The target is the phosphopantetheine attachment site from Actinomycetes.

Target sequence: MSEPRTAHNTEEIKRITVQWAAEILEEPEMTAQDNFLDLGGHSILALRLCRYAAERFGVEYDIMTLFEQDLAAAAEDLATKIASARSNPSGKE

Starting nanobody, numbered sequentially along its chain: ELQLVESGGGLVQAGGSLTVSCAASGRTLSDFYLGWSRQAPGKERELVAGILSKGRLFYADTVKGRFTISRDNAKNTLYLQMNSLKPEDTAMYYCAALEVVGPGDDSIYWGQGTQVTVSG

Predicted structure:
């Protein structure tokens, strides 16, 4: 089976990020253009979101991006980390 | 059951240094994501430093370069070393531990807080 290097493109990661944030914050109307802190009030919950990403993708969100920018930006940063981890697996050092 | 007790807060002059501690009992801190949050009067509680997976560290931009989070596993204690303190750092400082255990069973443990007051 010929397969691409990843099954997770940026748009899928955005959708997943919004789903997780909506669940964690109990805000079903969240969109990718919302900021994580604007609706949650509790910045420690960003660690839950990071835990979900670590479990699913092996990498974590950039927490300052989650605090200061929208979920789309955080997901795009995560997608970059996912791609970097796959193209540069550890084992040389 | 995890219990967290902060200590080491107090009054310090601007430019000074202070270390706050969070002693844990009941459970080993190595099983948790860890953080220090702070809350100034009239403001929301803000995560300022954390220890994530594989020991990866987080610092908020407002404290980066001045604050150091660390963990002593032998003493089961989390620390926040605060240098170059500013009046804006005045807040109640809380340690927190996030346990993620199975689907839908997440817990956040908080200490009672320790007050840090920076006078200028």
């Amino acid at each position: 089976m010929s397969e691409p290097r990843t099954a997770h493109n940026t748009e899928e990661i955005k959708r997943i990020t919004v789903q997780w944030a909506a669940e964690i914050l109990e805000e079903p109307e969240m969109t990718a253009q919302d900021n994580f802190l604007d609706l949650g009030g509790h910045s420690i919950l960003a660690l839950r979101l990071c835990r979900y990403a670590a479990e699913r993708f092996g990498v974590e969100y950039d927490i300052m991006t989650l605090f200061e920018q929208d979920l789309a930006a955080a997901a795009e940063d995560l997608a970059t980390k996912i791609a970097s981890a796959r193209s540069n697996p550890s084992g040389k050092e | 059951e995890l219990q967290l007790v902060e200590s080491g807060g107090g009054l310090v002059q601007a430019g000074g240094s202070l270390t706050v501690s969070c002693a844990a009992s009941g459970r080993t801190l190595s099983d948790f994501y860890l953080g220090w949050s702070r809350q100034a009067p009239g403001k929301e509680r803000e995560l300022v430093a954390g220890i994530l997976s594989k020991g990866r560290l987080f610092y908020a931009d407002t404290v980066k370069g001045r604050f150091t989070i660390s963990r002593d596993n032998a003493k089961n204690t989390l620390y926040l070393q605060m240098n170059s303190l500013k009046p804006e750092d005045t807040a109640m400082y809380y340690c927190a531990a996030l346990e993620v255990v199975g689907p839908g069973d997440d817990s956040i443990y908080w200490g009672q807080g320790t007050q840090v007051t920076v006078s200028g």

All structures and outcomes here are computed predictions, untested by experiment.

Round 1 puts phenylalanine in place of both Tyr33 (CDR1) and Leu52 (CDR2), and asparagine in place of Ser53 (CDR2). Tyr33 lies against target Leu47, Cys50 and Arg51, Leu52 meets target Glu60 and Ile63, and Tyr33 and Ser53 both hydrogen-bond to that glutamate. The model's output is greatly impaired binding, so the starting design remains the running best. No reliable pose emerges, although losing the tyrosine hydroxyl may contribute.

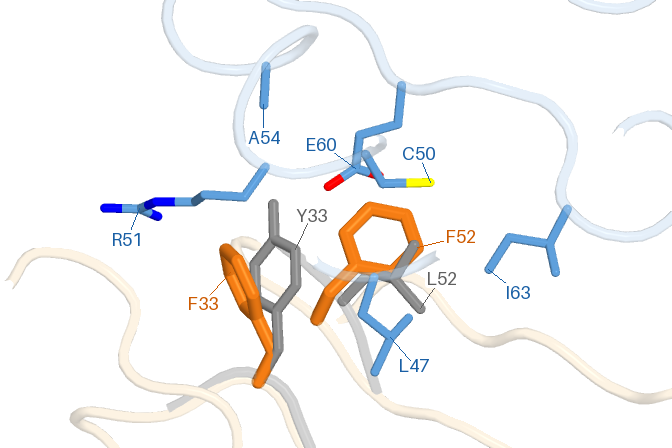
Phenylalanine in place of Tyr33 and Leu52, with old side chains gray, new ones orange, and target residues, including Leu47 and Glu60, blue. The close-ups each come from a single predicted structure, whose polar contacts are dashed; the discussion ignores those that don't recur across predictions.

Round 2 tries isoleucine in place of Tyr33, threonine in place of Ser53 and lysine in place of Tyr59, a CDR2 residue that grazes target Met64. These replacements are predicted to render the binder far less potent at binding. Its placement is uncertain, but isoleucine can supply neither the broad ring nor the hydrogen bond of Tyr33.

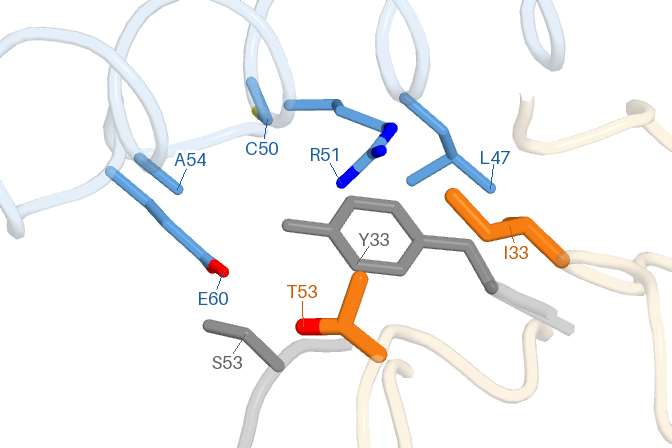
Isoleucine in place of Tyr33 and threonine in place of Ser53, with target Arg51 and Glu60.

Round 3 changes CDR2 residues that all contact target Glu60: aspartate in place of Leu52, histidine in place of Ser53 and asparagine in place of Arg56, its salt-bridge partner. Predicted binding goes down sharply. The new contacts are unresolved, but removing a positive charge and adding a negative one beside a glutamate is probably unfavorable.

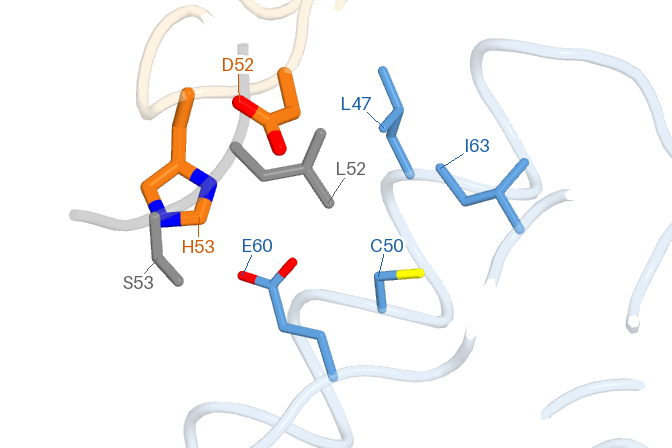
Aspartate in place of Leu52 and histidine in place of Ser53, with target Glu60 and Ile63.

Round 4 has arginine in place of Ser53, tyrosine in place of Arg56 and methionine in place of Ile108, a CDR3 residue resting on target Ile44. This would seem to leave predicted affinity much lower, with no dependable pose. Perhaps an arginine at binder position 53 crowds the loop and cannot recreate the salt bridge.

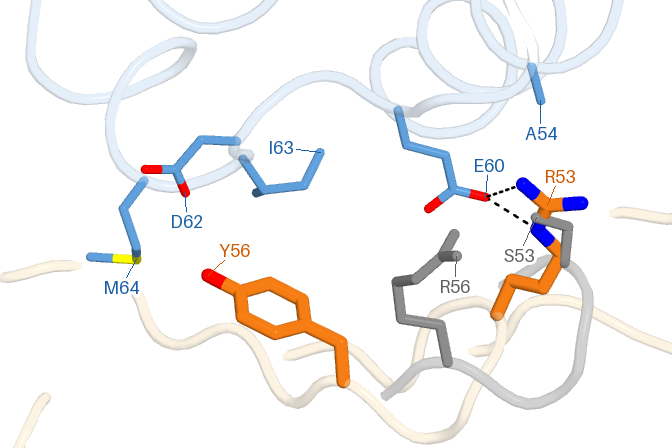
Arginine in place of Ser53 and tyrosine in place of Arg56, with target Glu60 and Asp62.

Round 5 combines histidine in place of Ser53 with, in CDR3, glutamate in place of Leu98 and glutamine in place of Asp106. Both CDR3 residues touch target Arg48, and Leu98 also touches target Leu47. The prediction: a far worse binder. The geometry is unclear, though burying a charge where leucine sat could be costly.

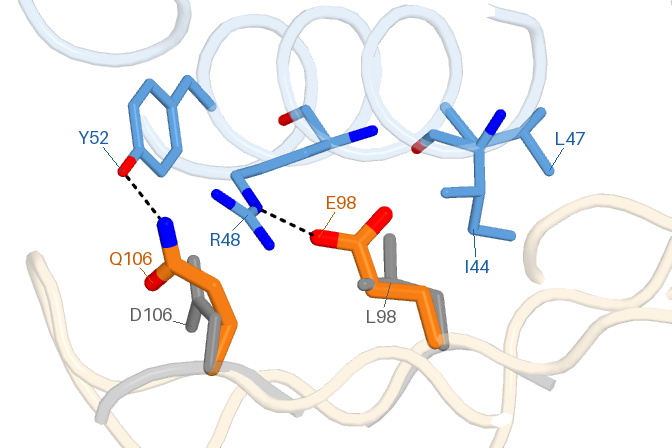
Glutamate in place of Leu98 and glutamine in place of Asp106, with target Leu47 and Arg48.

Round 6 puts lysine in place of Arg56 and threonine in place of Phe58, whose ring extends from CDR2 onto target Ile63 and Met64. This variant is a weaker predicted binder than the running best. It cannot be placed reliably. Lysine keeps the charge, so the cost may lie in its different shape or in the missing ring.

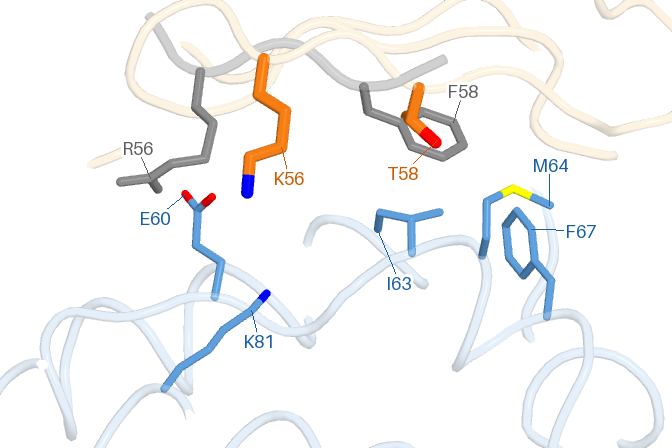
Lysine in place of Arg56 and threonine in place of Phe58, with target Glu60, Ile63 and Met64.

Round 7 tries valine in place of Phe58 and isoleucine in place of Tyr59, both neighbors of target Met64. The model reports impaired binding, without a settled pose. Valine is hydrophobic but may be too small to cover this patch.

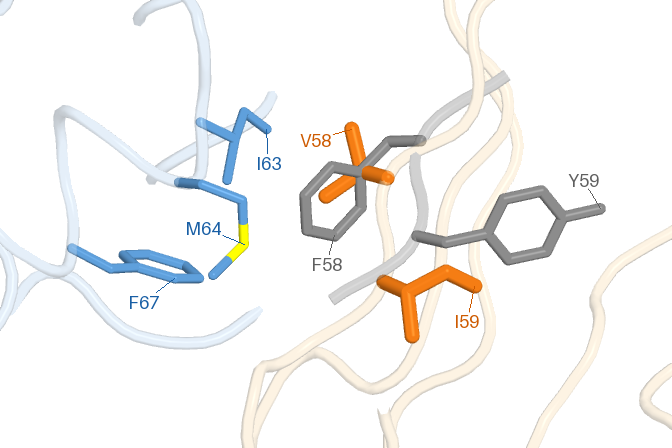
Valine in place of Phe58 and isoleucine in place of Tyr59, with target Ile63, Met64 and Phe67.

Round 8 returns to the partners of target Glu60, with alanine in place of Tyr33, phenylalanine in place of Leu52 and arginine in place of Ser53. The set is expected to make the nanobody much less potent at binding. No trustworthy pose results, but alanine could leave a hollow while the larger residues crowd CDR2.

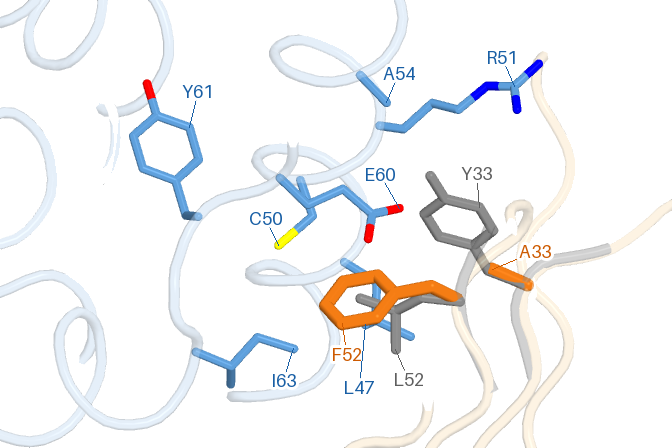
Alanine in place of Tyr33 and phenylalanine in place of Leu52, with target Leu47, Cys50 and Glu60.

Round 9 has glutamine in place of Tyr33 and phenylalanine in place of Ile108, which both touch the target helix bearing Ile44 and Leu47. Computed binding drops steeply. The contacts are uncertain, though flexible glutamine seems a poor substitute for a flat ring.

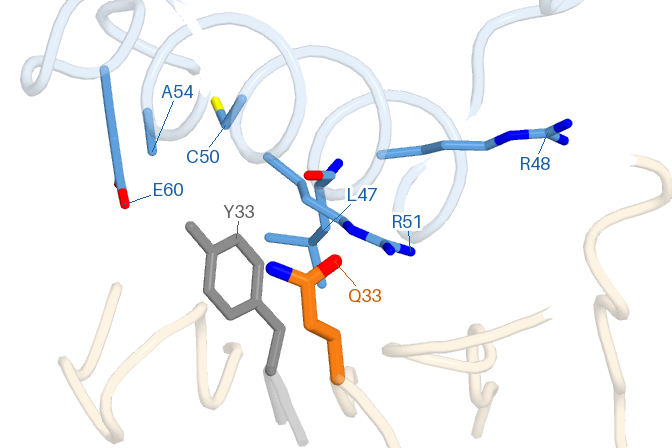
Glutamine in place of Tyr33, with target Leu47, Cys50, Arg51 and Glu60.

Round 10 works along the same helix, with tryptophan in place of Tyr33, aspartate in place of Leu98 and proline in place of Val100, a CDR3 residue brushing target Arg51. Modelled affinity appears far lower, and the starting design still leads. With no clear pose, excess bulk, buried charge and a constrained loop are all possible causes.

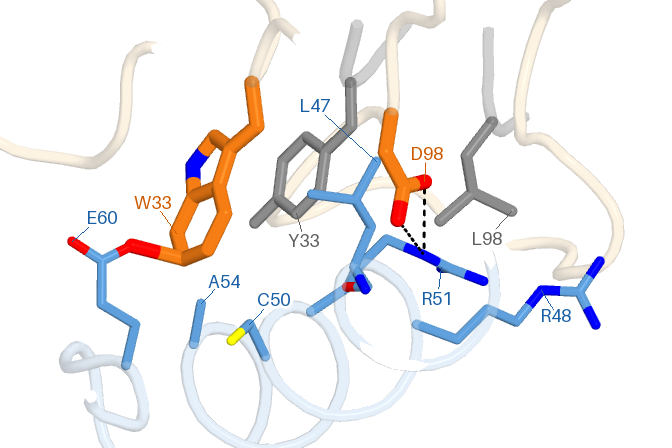
Tryptophan in place of Tyr33 and aspartate in place of Leu98, with target Leu47, Arg48 and Arg51.

Round 11 puts glycine in place of Ser53, tyrosine in place of Lys54 and isoleucine in place of Leu98. Ser53 bonds to target Glu60 through both side chain and backbone, Lys54 in CDR2 has no lasting contact, and Leu98 meets target Leu47 and Arg48. The prediction: a better binder, which becomes the running best.

Gly53 keeps the backbone bond, suggesting that the serine hydroxyl is dispensable here and small size matters more. Tyr54 reaches target Gly58, and Ile98 adds target Ile44 to the contacts leucine made. Broader packing may explain the gain, although no replacement is tested alone.

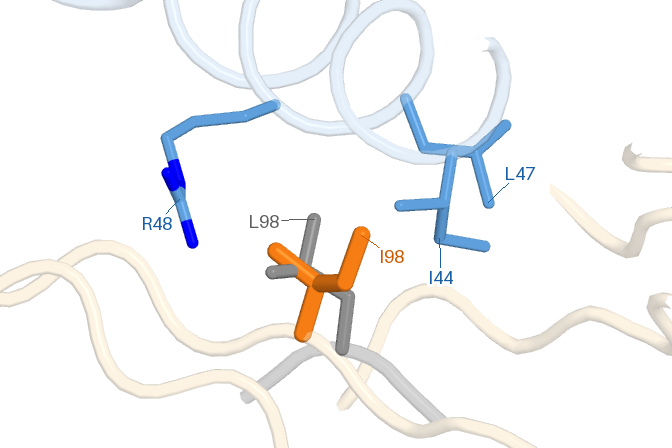
Isoleucine in place of Leu98, with target Ile44, Leu47 and Arg48.

Round 12 gives this design isoleucine in place of Leu57 (CDR2) and leucine in place of Gly104 (CDR3). Neither old residue touches the target consistently. The variant is a weaker predicted binder than the running best and is set aside. Leu104 meets target Tyr52, while Ile57 has no steady partner. Framework Ser37 gains a hydrogen bond to target Ser43, and binder Ile108 gains contact with target Ile44. These contacts do not explain the decline.

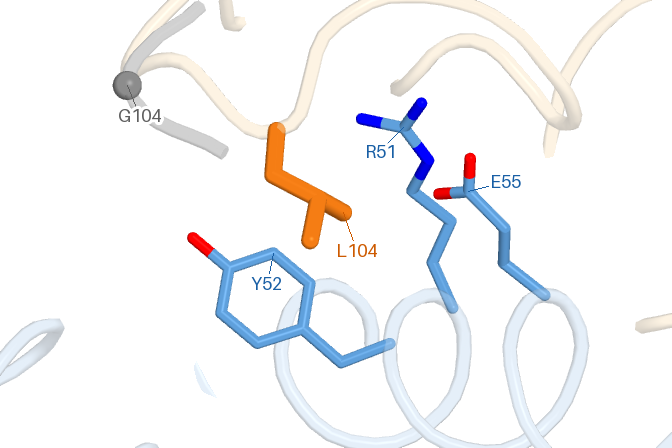
Leucine in place of Gly104, with target Arg51, Tyr52 and Glu55.

Round 13 pairs leucine in place of Gly104 with lysine in place of Phe32, a CDR1 residue that skims target Arg51. The model's output is greatly improved binding, and both replacements are carried forward.

Leu104 now lies against target Trp20 and Tyr52, with a backbone hydrogen bond to the latter, while Lys32 makes no persistent contact. Binder Ser37 bonds to target Ser43, Tyr54 reaches target Ala54, and Pro103 gains a backbone bond to target Arg51. Hydrogen bonds from binder Leu47 to target Ser43 and from binder Asp106 to target Tyr52 are lost. Covering aromatic surface with leucine plausibly helps, but round 12 has the same leucine, so the accompanying replacement appears to matter.

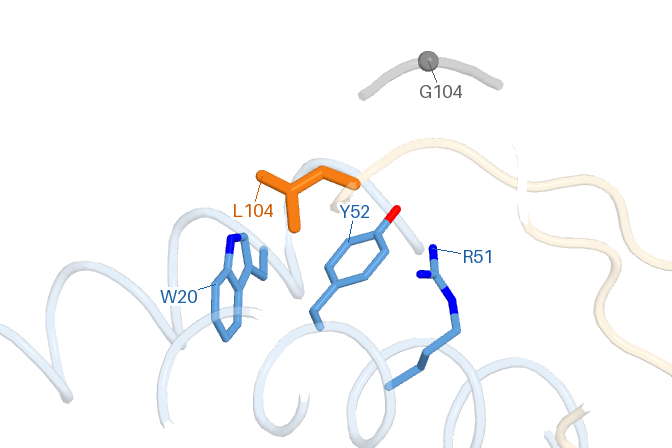
Leucine in place of Gly104, with target Trp20, Arg51 and Tyr52.

Round 14 tries tryptophan in place of Asp106 and arginine in place of Ile108. In the running best, Asp106 forms salt bridges with target Arg48 and Arg51, and Ile108 touches target Ile44 and Arg48. Predicted binding goes down greatly. No pose is secure, but removing an acid and adding a base near these arginines probably turns attraction into repulsion.

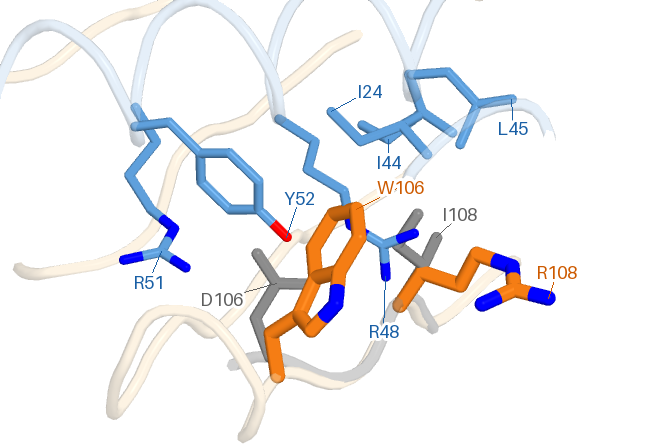
Tryptophan in place of Asp106 and arginine in place of Ile108, with target Ile44, Arg48 and Arg51.

Round 15 has serine in place of Ile98, tyrosine in place of Pro103 and tryptophan in place of Ile108. Both isoleucines contact target Ile44 and Arg48, and the proline's backbone bonds to target Arg51. This seems to leave computed affinity much lower. The arrangement is uncertain, though serine may offer too little nonpolar surface and the aromatics too much bulk.

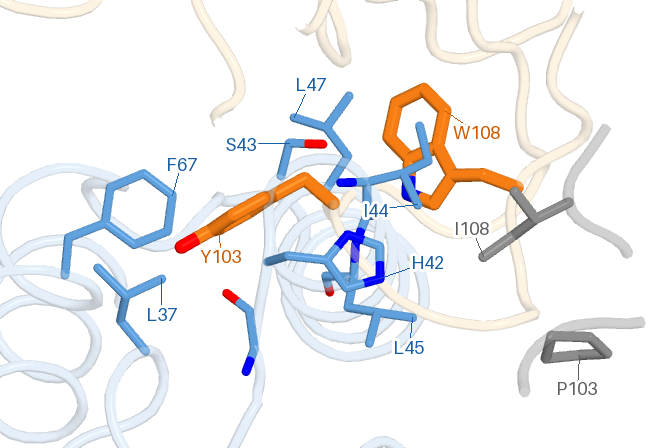
Tyrosine in place of Pro103 and tryptophan in place of Ile108, with target Ser43, Ile44 and Leu47.

Round 16 restores starting residues, with leucine in place of Ile98 and glycine in place of Leu104. Ile98 spans target Ile44, Leu47 and Arg48, and Leu104 covers target Trp20 and Tyr52. The variant is predicted to be a far weaker binder than the running best. Leu98 touches only target Arg48 and Arg51, Gly104 disengages, and binder Gly102, Pro103 and Asp106 lose contacts with target Arg51. Together, Ile98 and Leu104 may hold CDR3 against the helix.

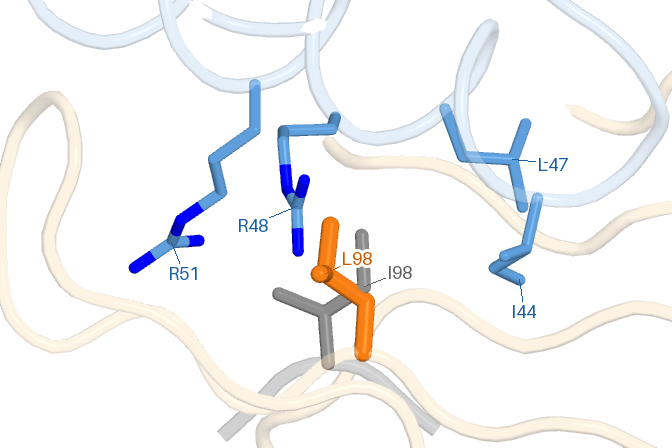
Leucine in place of Ile98, with target Ile44, Leu47, Arg48 and Arg51.

The overall best comes from round 13 and carries Lys32, Gly53, Tyr54, Ile98 and Leu104. It is predicted to bind far better than the start, with moderate confidence in its interface.

Final sequence: ELQLVESGGGLVQAGGSLTVSCAASGRTLSDKYLGWSRQAPGKERELVAGILGYGRLFYADTVKGRFTISRDNAKNTLYLQMNSLKPEDTAMYYCAAIEVVGPLDDSIYWGQGTQVTVSG

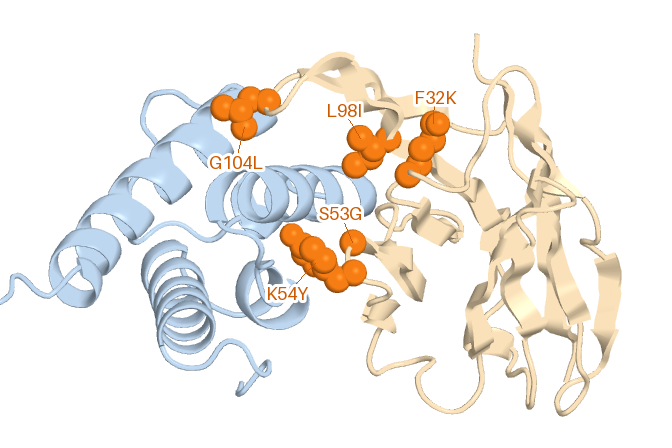
The whole final complex, with the target pale blue, the binder pale orange and side chains that differ from the start as orange spheres.

The predictions favor a binder that surrounds target Glu60, using the hydroxyl of Tyr33, the charge of Arg56 and the backbone of a small residue at position 53. Nearby, they favor nonpolar Leu52 and aromatic Phe58 over target Ile63, and Tyr54 against target Ala54 and Gly58. In CDR3, they favor aliphatic Ile98 and Ile108 on target Ile44, acidic Asp106 beside target Arg48 and Arg51, and Leu104 on target Trp20 and Tyr52, a gain seen together with binder Lys32.

They disfavor designs that replace Tyr33, enlarge position 53, shrink Phe58, make position 52 or 98 polar, lose the charge at 56 or 106, or put a bulky or positive side chain at 108. Because every round changes several binder residues together, each preference is an inference from combinations.